Biochemist: The target is an SbsA Ig-like domain-containing protein from Thermanaerothrix, possibly just one domain of it: MLRYHPLQPDPDALPPSQVRFKSVKVEPWPEGRKVRVLMDITPFQQPPNIEVTITDLEGHEITSAHIIENVDYRLVITLHLRKIVPQTQYRLIVRMIYPDVGAVDEQSLIFELLPPPEA

The starting design is a 69-residue minibinder: MEKIKYVLNLVYRYDRPEDEGEGGSEIFIQIIEFDFDADESDEEIEEVIEDNREDFREAVEEYLRRRRQ

Computed backbone of the complex, before any changes:
């Protein structure tokens, strides 16, 4: 059985304490209740755990997920904002975590869902 | 709201064409743990899963195209 392998050995791969997010973006879904989170990260010697959380602006969690193992430095995950929420702005928080080091990077941004039809 | 954890294992097998050297297969994996609300319907969960299956497939296919350049 072939074991998965990262993209390929990368001479620029960084040790856990140095792996970082290079960019983080949110793409709201056209129908409004889903968002795609796109993350580029630095090359890594070991795949990190990625914690992805969406909160309201007061910090109440709406949804979350963890990417535990991956094969690419470009990560895509779709999250569902199931509940009807009264606000139009949300906070994305992404954390890069290694169990034996802790959180080595964190990024956050504010995003909006697509607006309702104009009144 | 009570949450449940759902672990999604995404696996893509790429069989190298014979003319790419020694052939064989490569396995690509992404494991995602979602925190769903306990009252989330099976249909909503399946939709999230399918969206993420498609995202993963596209990411692997893009990587394979980039690698061959």
């Amino acid at each position: 059985m072939l074991r998965y392998h990262p993209l390929q050995p990368d001479p620029d791969a960084l040790p856990p304490s140095q792996v970082r997010f290079k960019s983080v973006k949110v793409e709201p879904w056209p129908e409004g209740r889903k968002v795609r989170v796109l993350m580029d990260i630095t090359p890594f010697q070991q795949p990190p755990n990625i914690e992805v959380t969406i909160t309201d602006l007061e910090g109440h969690e709406i949804t979350s997920a963890h990417i535990i193992e991956n094969v690419d430095y470009r990560l895509v995950i779709t999250l569902h904002l199931r509940k009807i929420v009264p606000q139009t702005q949300y906070r994305l928080i992404v954390r890069m975590i290694y169990p034996d080091v802790g959180a080595v990077d964190e990024q956050s941004l504010i995003f909006e869902l697509l607006p309702p039809p104009e009144a | 709201m009570e949450k449940i954890k759902y672990v999604l294992n995404l696996v893509y097998r790429y069989d190298r064409p014979e003319d790419e050297g020694e052939g064989g297969s490569e396995i690509f994996i992404q494991i995602i743990e979602f925190d769903f609300d306990a009252d989330e319907s099976d249909e909503e969960i399946e939709e999230v899963i399918e969206d993420n299956r498609e995202d993963f497939r596209e990411a692997v296919e893009e990587y394979l195209r980039r690698r061959r350049q």

Where do they meet?

Structural biologist: The binder's second strand pairs with the target strand around Ser64 to Ile68. Its helix lies across target Val76, Thr78 and His80, with acidic side chains facing target Lys34 and Arg36, while the connecting loop meets target Arg82. All structures and binding effects here are predictions, not experimental findings.

Biochemist: The first step puts tryptophan in place of Met1 and serine in place of Asp51. What happens?

Structural biologist: Binder Met1 grazes target Lys83; Asp51 rests against target Trp29 and Thr78 and forms a salt bridge with Lys34. Computed binding holds about level, so the starting design remains the current lead. The tryptophan finds no steady partner and serine keeps only Thr78, suggesting the bridge is dispensable here.

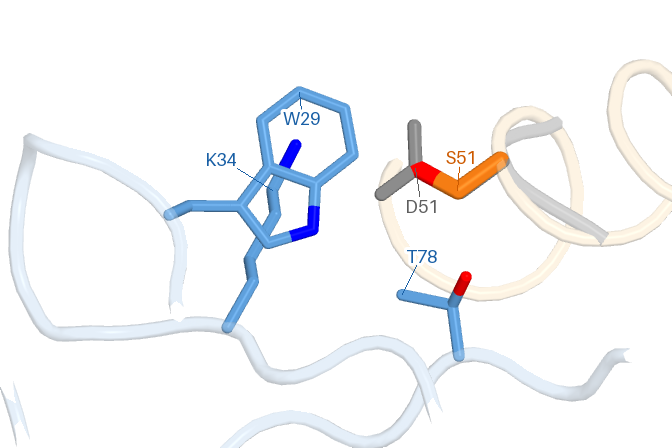
Serine in place of Asp51 near target Trp29, Lys34 and Thr78, with the old side chain gray, the new orange and target residues blue. The close-ups each come from a single predicted structure, whose polar contacts are dashed; the text follows the consensus of the predictions, so the two can differ.

Biochemist: And glutamate in place of Lys3?

Structural biologist: This first-strand lysine brushes target Glu61 and Ile62. Computed binding is essentially unchanged, and the mutation is dropped. Glutamate sits near the like-charged Glu61, perhaps too peripherally to matter.

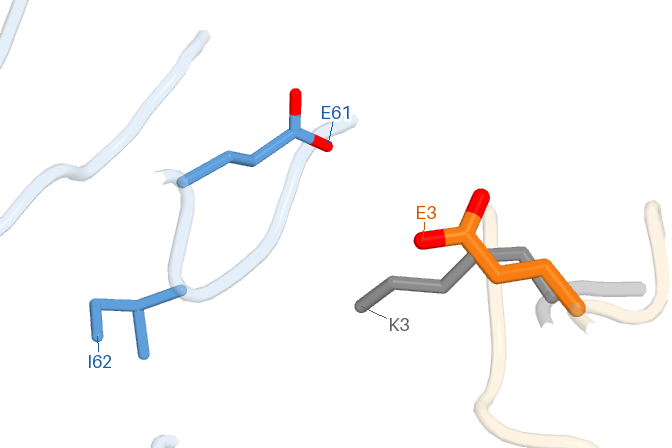
Glutamate in place of Lys3, near target Glu61 and Ile62.

Biochemist: What about leucine in place of Met1, with glutamate in place of Gln30?

Structural biologist: Met1 skims target Lys83, and Gln30, on the pairing strand, lightly touches target Ile67, Glu69, Asn70 and Val76. Computed binding goes down sharply, with no reliable placement of the binder. Repulsion from Glu69 is plausible, but neither mutation is isolated.

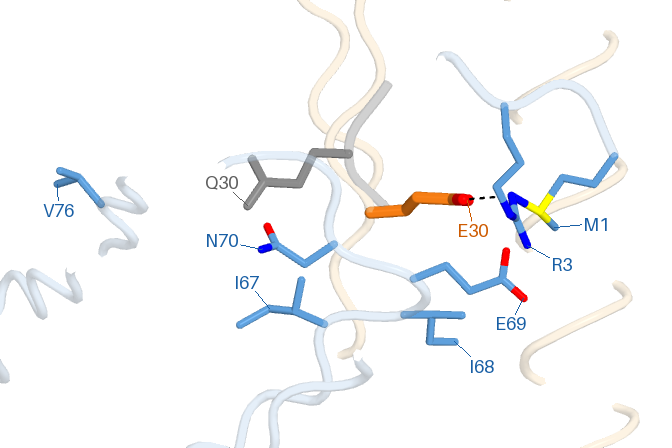
Glutamate in place of Gln30, with target residues including Ile67, Glu69, Asn70 and Val76.

Biochemist: Glycine in place of Glu40, and leucine in place of Glu47?

Structural biologist: Both glutamates make salt bridges, Glu40 from the loop to target Arg82 and Glu47 from the helix to target Lys34. Computed binding goes down. The complex becomes uncertain, so blaming the lost charges is only an inference.

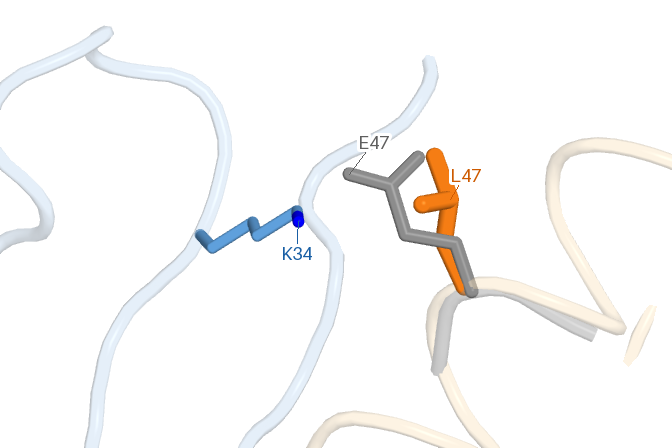
Leucine in place of Glu47, overlaid on the current lead's pose beside target Lys34.

Biochemist: How about histidine in place of Ile31 and serine in place of Ile32?

Structural biologist: Ile31 lies against target Ile68 and Glu69, sharing backbone hydrogen bonds with them, and Ile32 contacts target Ile77. This step sends computed binding far down. No dependable pose emerges; the paired strands probably need nonpolar packing at one or both positions.

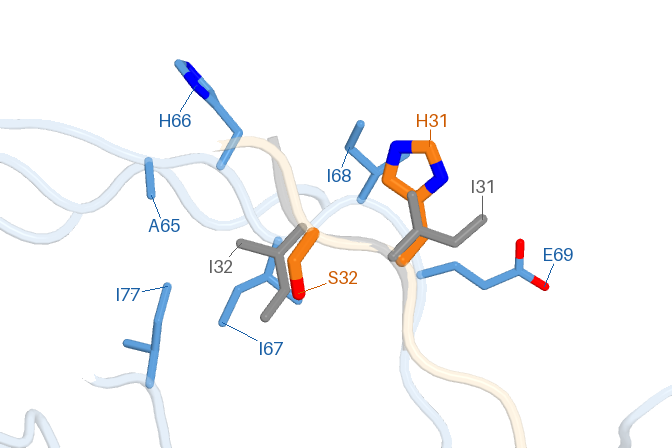
Histidine in place of Ile31 and serine in place of Ile32, overlaid on the current lead's pose beside target Ala65 to Glu69 and Ile77.

Biochemist: What does tryptophan in place of Glu40 do?

Structural biologist: The glutamate leans on target Arg82 and pairs with its charge. Computed binding goes up greatly, making this the current lead. Tryptophan covers both target His80 and Arg82, and its broad ring likely more than repays the lost bridge. Binder Asp37 also loses its bridge to Arg82, while binder Glu44 settles against that arginine and Asp55 gains a hydrogen bond to target Thr78's backbone.

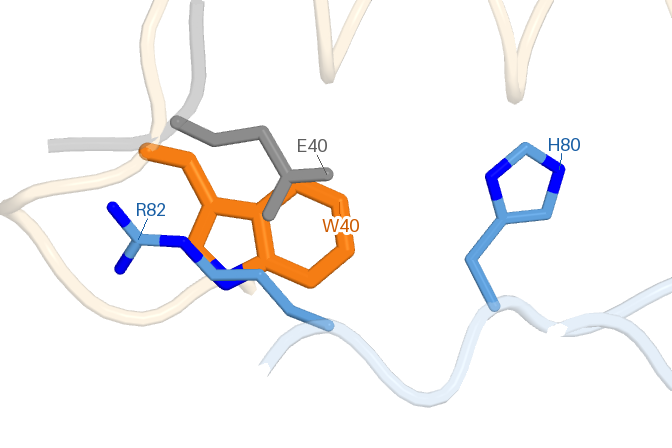
Tryptophan in place of Glu40, near target His80 and Arg82.

Biochemist: Next, methionine in place of Ile29 and histidine in place of Asn52?

Structural biologist: Ile29 contacts target Arg3 and Tyr4; Asn52 nestles against target Thr78 and hydrogen-bonds to its backbone. Computed binding goes down steeply, leaving no trustworthy pose. Histidine may fit poorly where the small amide sits, though methionine could also be responsible.

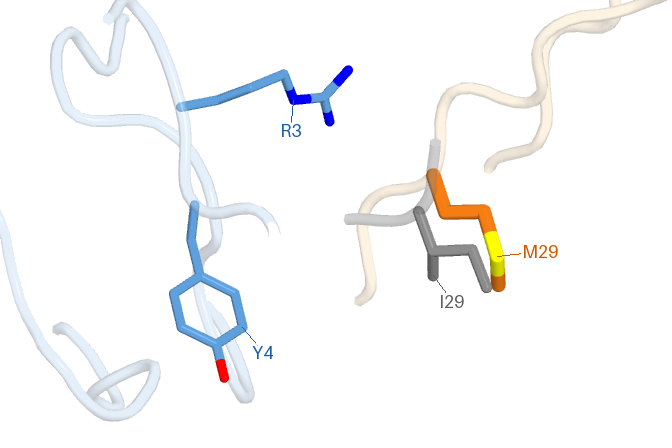
Methionine in place of Ile29, near target Arg3 and Tyr4.

Biochemist: Isoleucine in place of Val48, with alanine in place of Val60?

Structural biologist: On the helix, Val48 meets target His80 and Val60 just reaches target Val71. Here computed binding goes down. Isoleucine adds target Leu79, alanine has no steady contact, and binder residues 26 to 28 lose target His5. The changed bulk may nudge the binder out of position.

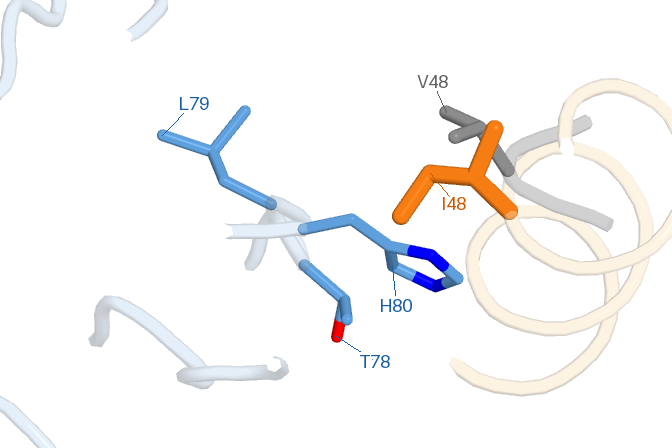
Isoleucine in place of Val48, near target Thr78, Leu79 and His80.

Biochemist: And leucine in place of Ile27, plus glycine in place of Asp51?

Structural biologist: Ile27 touches target Leu2 and pairs backbones with His5. Asp51 now bridges to target Lys34, contacts Thr78 and hydrogen-bonds to His80. Computed binding goes a long way down. Leucine makes no lasting contact, its neighbours lose His5, and glycine scarcely reaches Thr78. Glycine may also loosen the helix, but the effects cannot be separated.

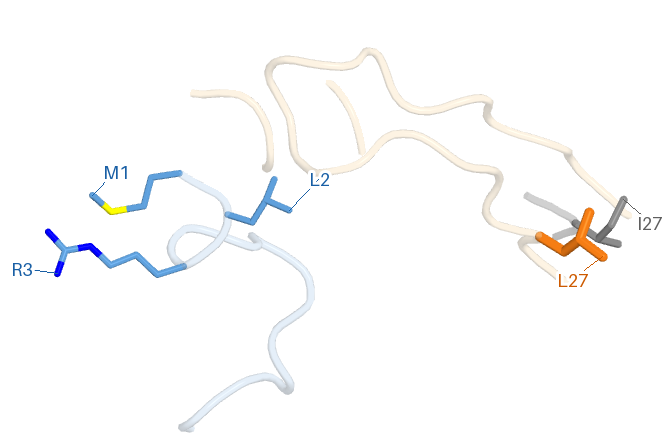
Leucine in place of Ile27, near target Met1, Leu2 and Arg3.

Biochemist: What about histidine in place of Asp51, alone?

Structural biologist: That replaces the same partner of target Lys34, Thr78 and His80. Computed binding goes down heavily, and the binder cannot be placed confidently. Since serine is tolerated in the starting design, ring bulk seems a likelier cause than lost charge alone.

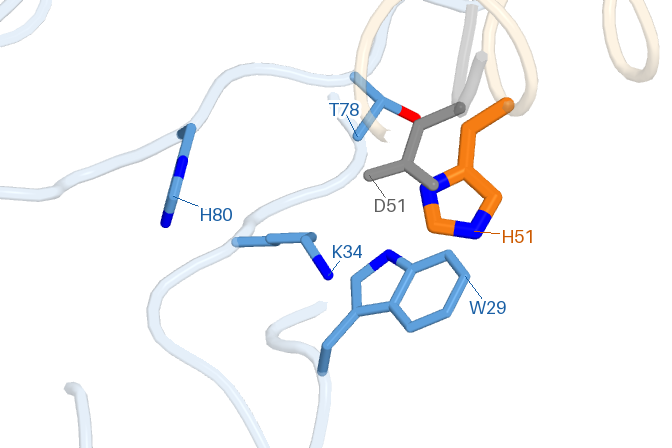
Histidine in place of Asp51, near target Trp29, Lys34, Thr78 and His80.

Biochemist: Glutamine in place of Arg13, with tryptophan in place of Asp51?

Structural biologist: Arg13, on the first strand, has no steady target partner, while Asp51 has those just described. Computed binding again goes far down, without a reliable pose. Crowding at position 51 would fit, though glutamine may contribute.

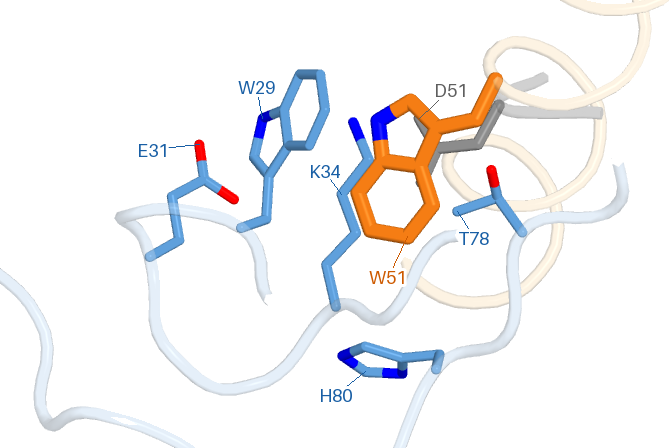
Tryptophan in place of Asp51, near target Trp29, Glu31, Lys34, Thr78 and His80.

Biochemist: How do phenylalanine in place of Trp40 and asparagine in place of Asp55 fare?

Structural biologist: Trp40 spans target His80 and Arg82. Asp55, on the helix, bridges to target Arg36, touches Val76 and hydrogen-bonds to Thr78. Computed binding goes down markedly. Phenylalanine keeps only Arg82 and asparagine only Val76, so the smaller ring, the lost polar contacts or both could be responsible.

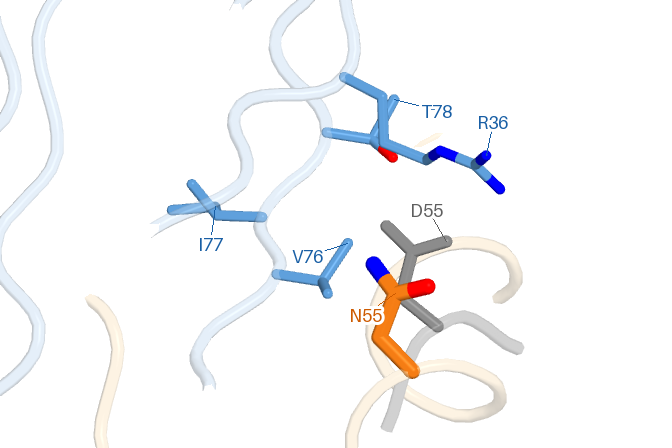
Asparagine in place of Asp55, near target Arg36, Val76, Ile77 and Thr78.

Biochemist: Arginine in place of Gln30, and threonine in place of Asp35?

Structural biologist: Gln30 grazes target Ile67, Glu69 and Val76. Asp35, on the same strand, hydrogen-bonds to target Ser64 through backbone and side chain. Computed binding goes up strongly, and both mutations join the current lead. Arginine bridges to target Asp72 and hydrogen-bonds to Val76's backbone; threonine keeps the backbone bond to Ser64. The pose shifts, releasing target His5 and bringing binder Ile32 to target Ile67 and binder Glu58 to target Arg36. Arginine's reach and charge probably help, but so might removing an acid near target Glu61.

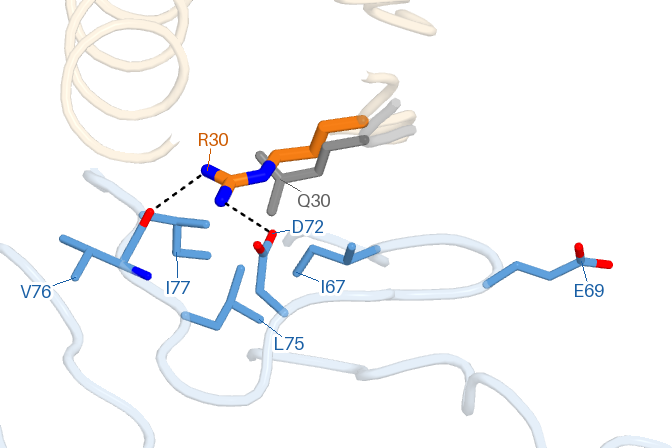
Arginine in place of Gln30, with target residues including Ile67, Glu69, Asp72 and Val76.

Biochemist: What about leucine in place of Glu44?

Structural biologist: This helix glutamate lies against target Arg82 in a salt bridge. Computed binding goes down sharply. Leucine still touches the arginine but cannot pair with it, suggesting charge matters here. Binder Asp39 also loses its backbone hydrogen bond to Arg82.

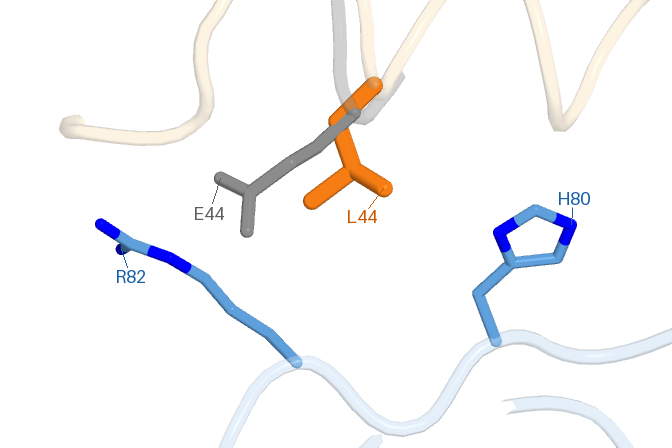
Leucine in place of Glu44, near target His80 and Arg82.

Biochemist: Glutamine in place of Asn52?

Structural biologist: Asn52 sits against target Thr78 and bonds to its backbone. With this step computed binding goes down. Glutamine keeps the bond but loses the packing, and binder Glu58 loses target Arg36. The longer amide probably fits less snugly.

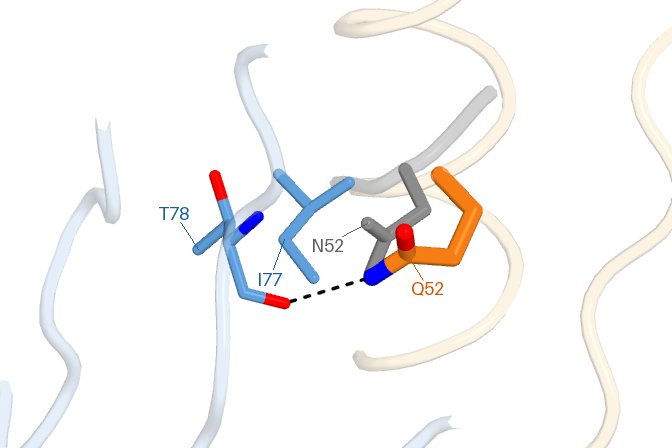
Glutamine in place of Asn52, near target Ile77 and Thr78.

Biochemist: And threonine in place of Phe34?

Structural biologist: From the pairing strand, Phe34 presses on target Ala65 and Leu79. Computed binding goes down a great deal. Threonine retains Ala65 and hydrogen-bonds to target Ser64's backbone, but Leu79 is lost, as is binder Thr35's bond to Ser64. It seems too small to replace the ring.

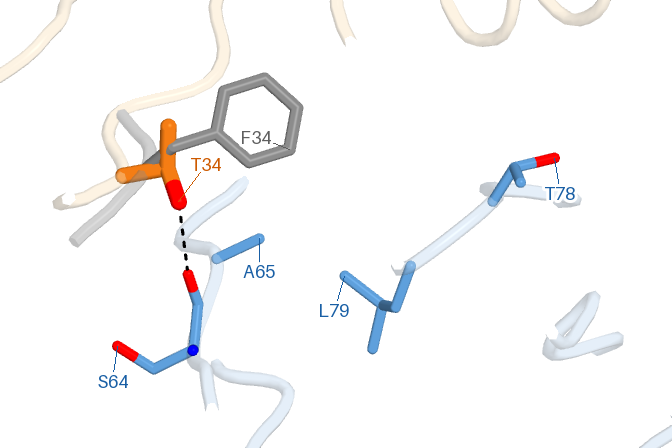
Threonine in place of Phe34, near target Ser64, Ala65, Thr78 and Leu79.

Biochemist: Which design comes out best?

Structural biologist: The one carrying Arg30, Thr35 and Trp40, with a confidently predicted interface and computed binding far above the start: MEKIKYVLNLVYRYDRPEDEGEGGSEIFIRIIEFTFDADWSDEEIEEVIEDNREDFREAVEEYLRRRRQ

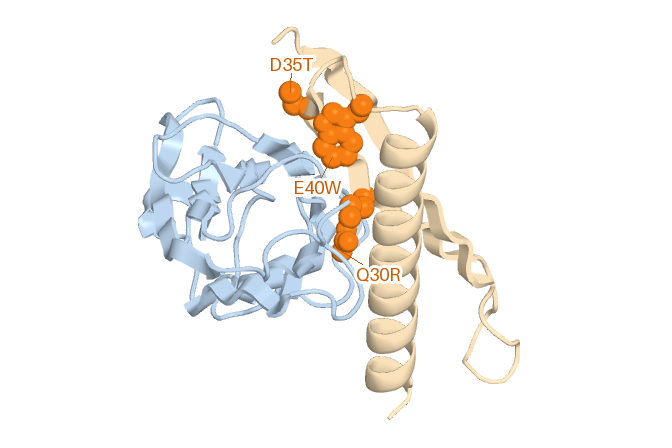
The whole final complex, target pale blue and binder pale orange, with side chains that differ from the start as orange spheres.

Biochemist: So what does this target want from a binder?

Structural biologist: The predictions favor a strand whose residues 31, 33 and 35 pair backbones with target Ile68, His66 and Ser64, supported by nonpolar Ile31, Ile32 and a large ring at 34. They favor Arg30, reaching target Asp72, together with Thr35, and tryptophan at 40 across target His80 and Arg82. On the helix, they favor acids at 44 and probably 55, facing target Arg82 and Arg36, and compact polar residues at 51 and 52 beside target Thr78. They argue against rings at 51, a longer amide at 52, leucine at 44, and trading the strand's nonpolar side chains for polar ones.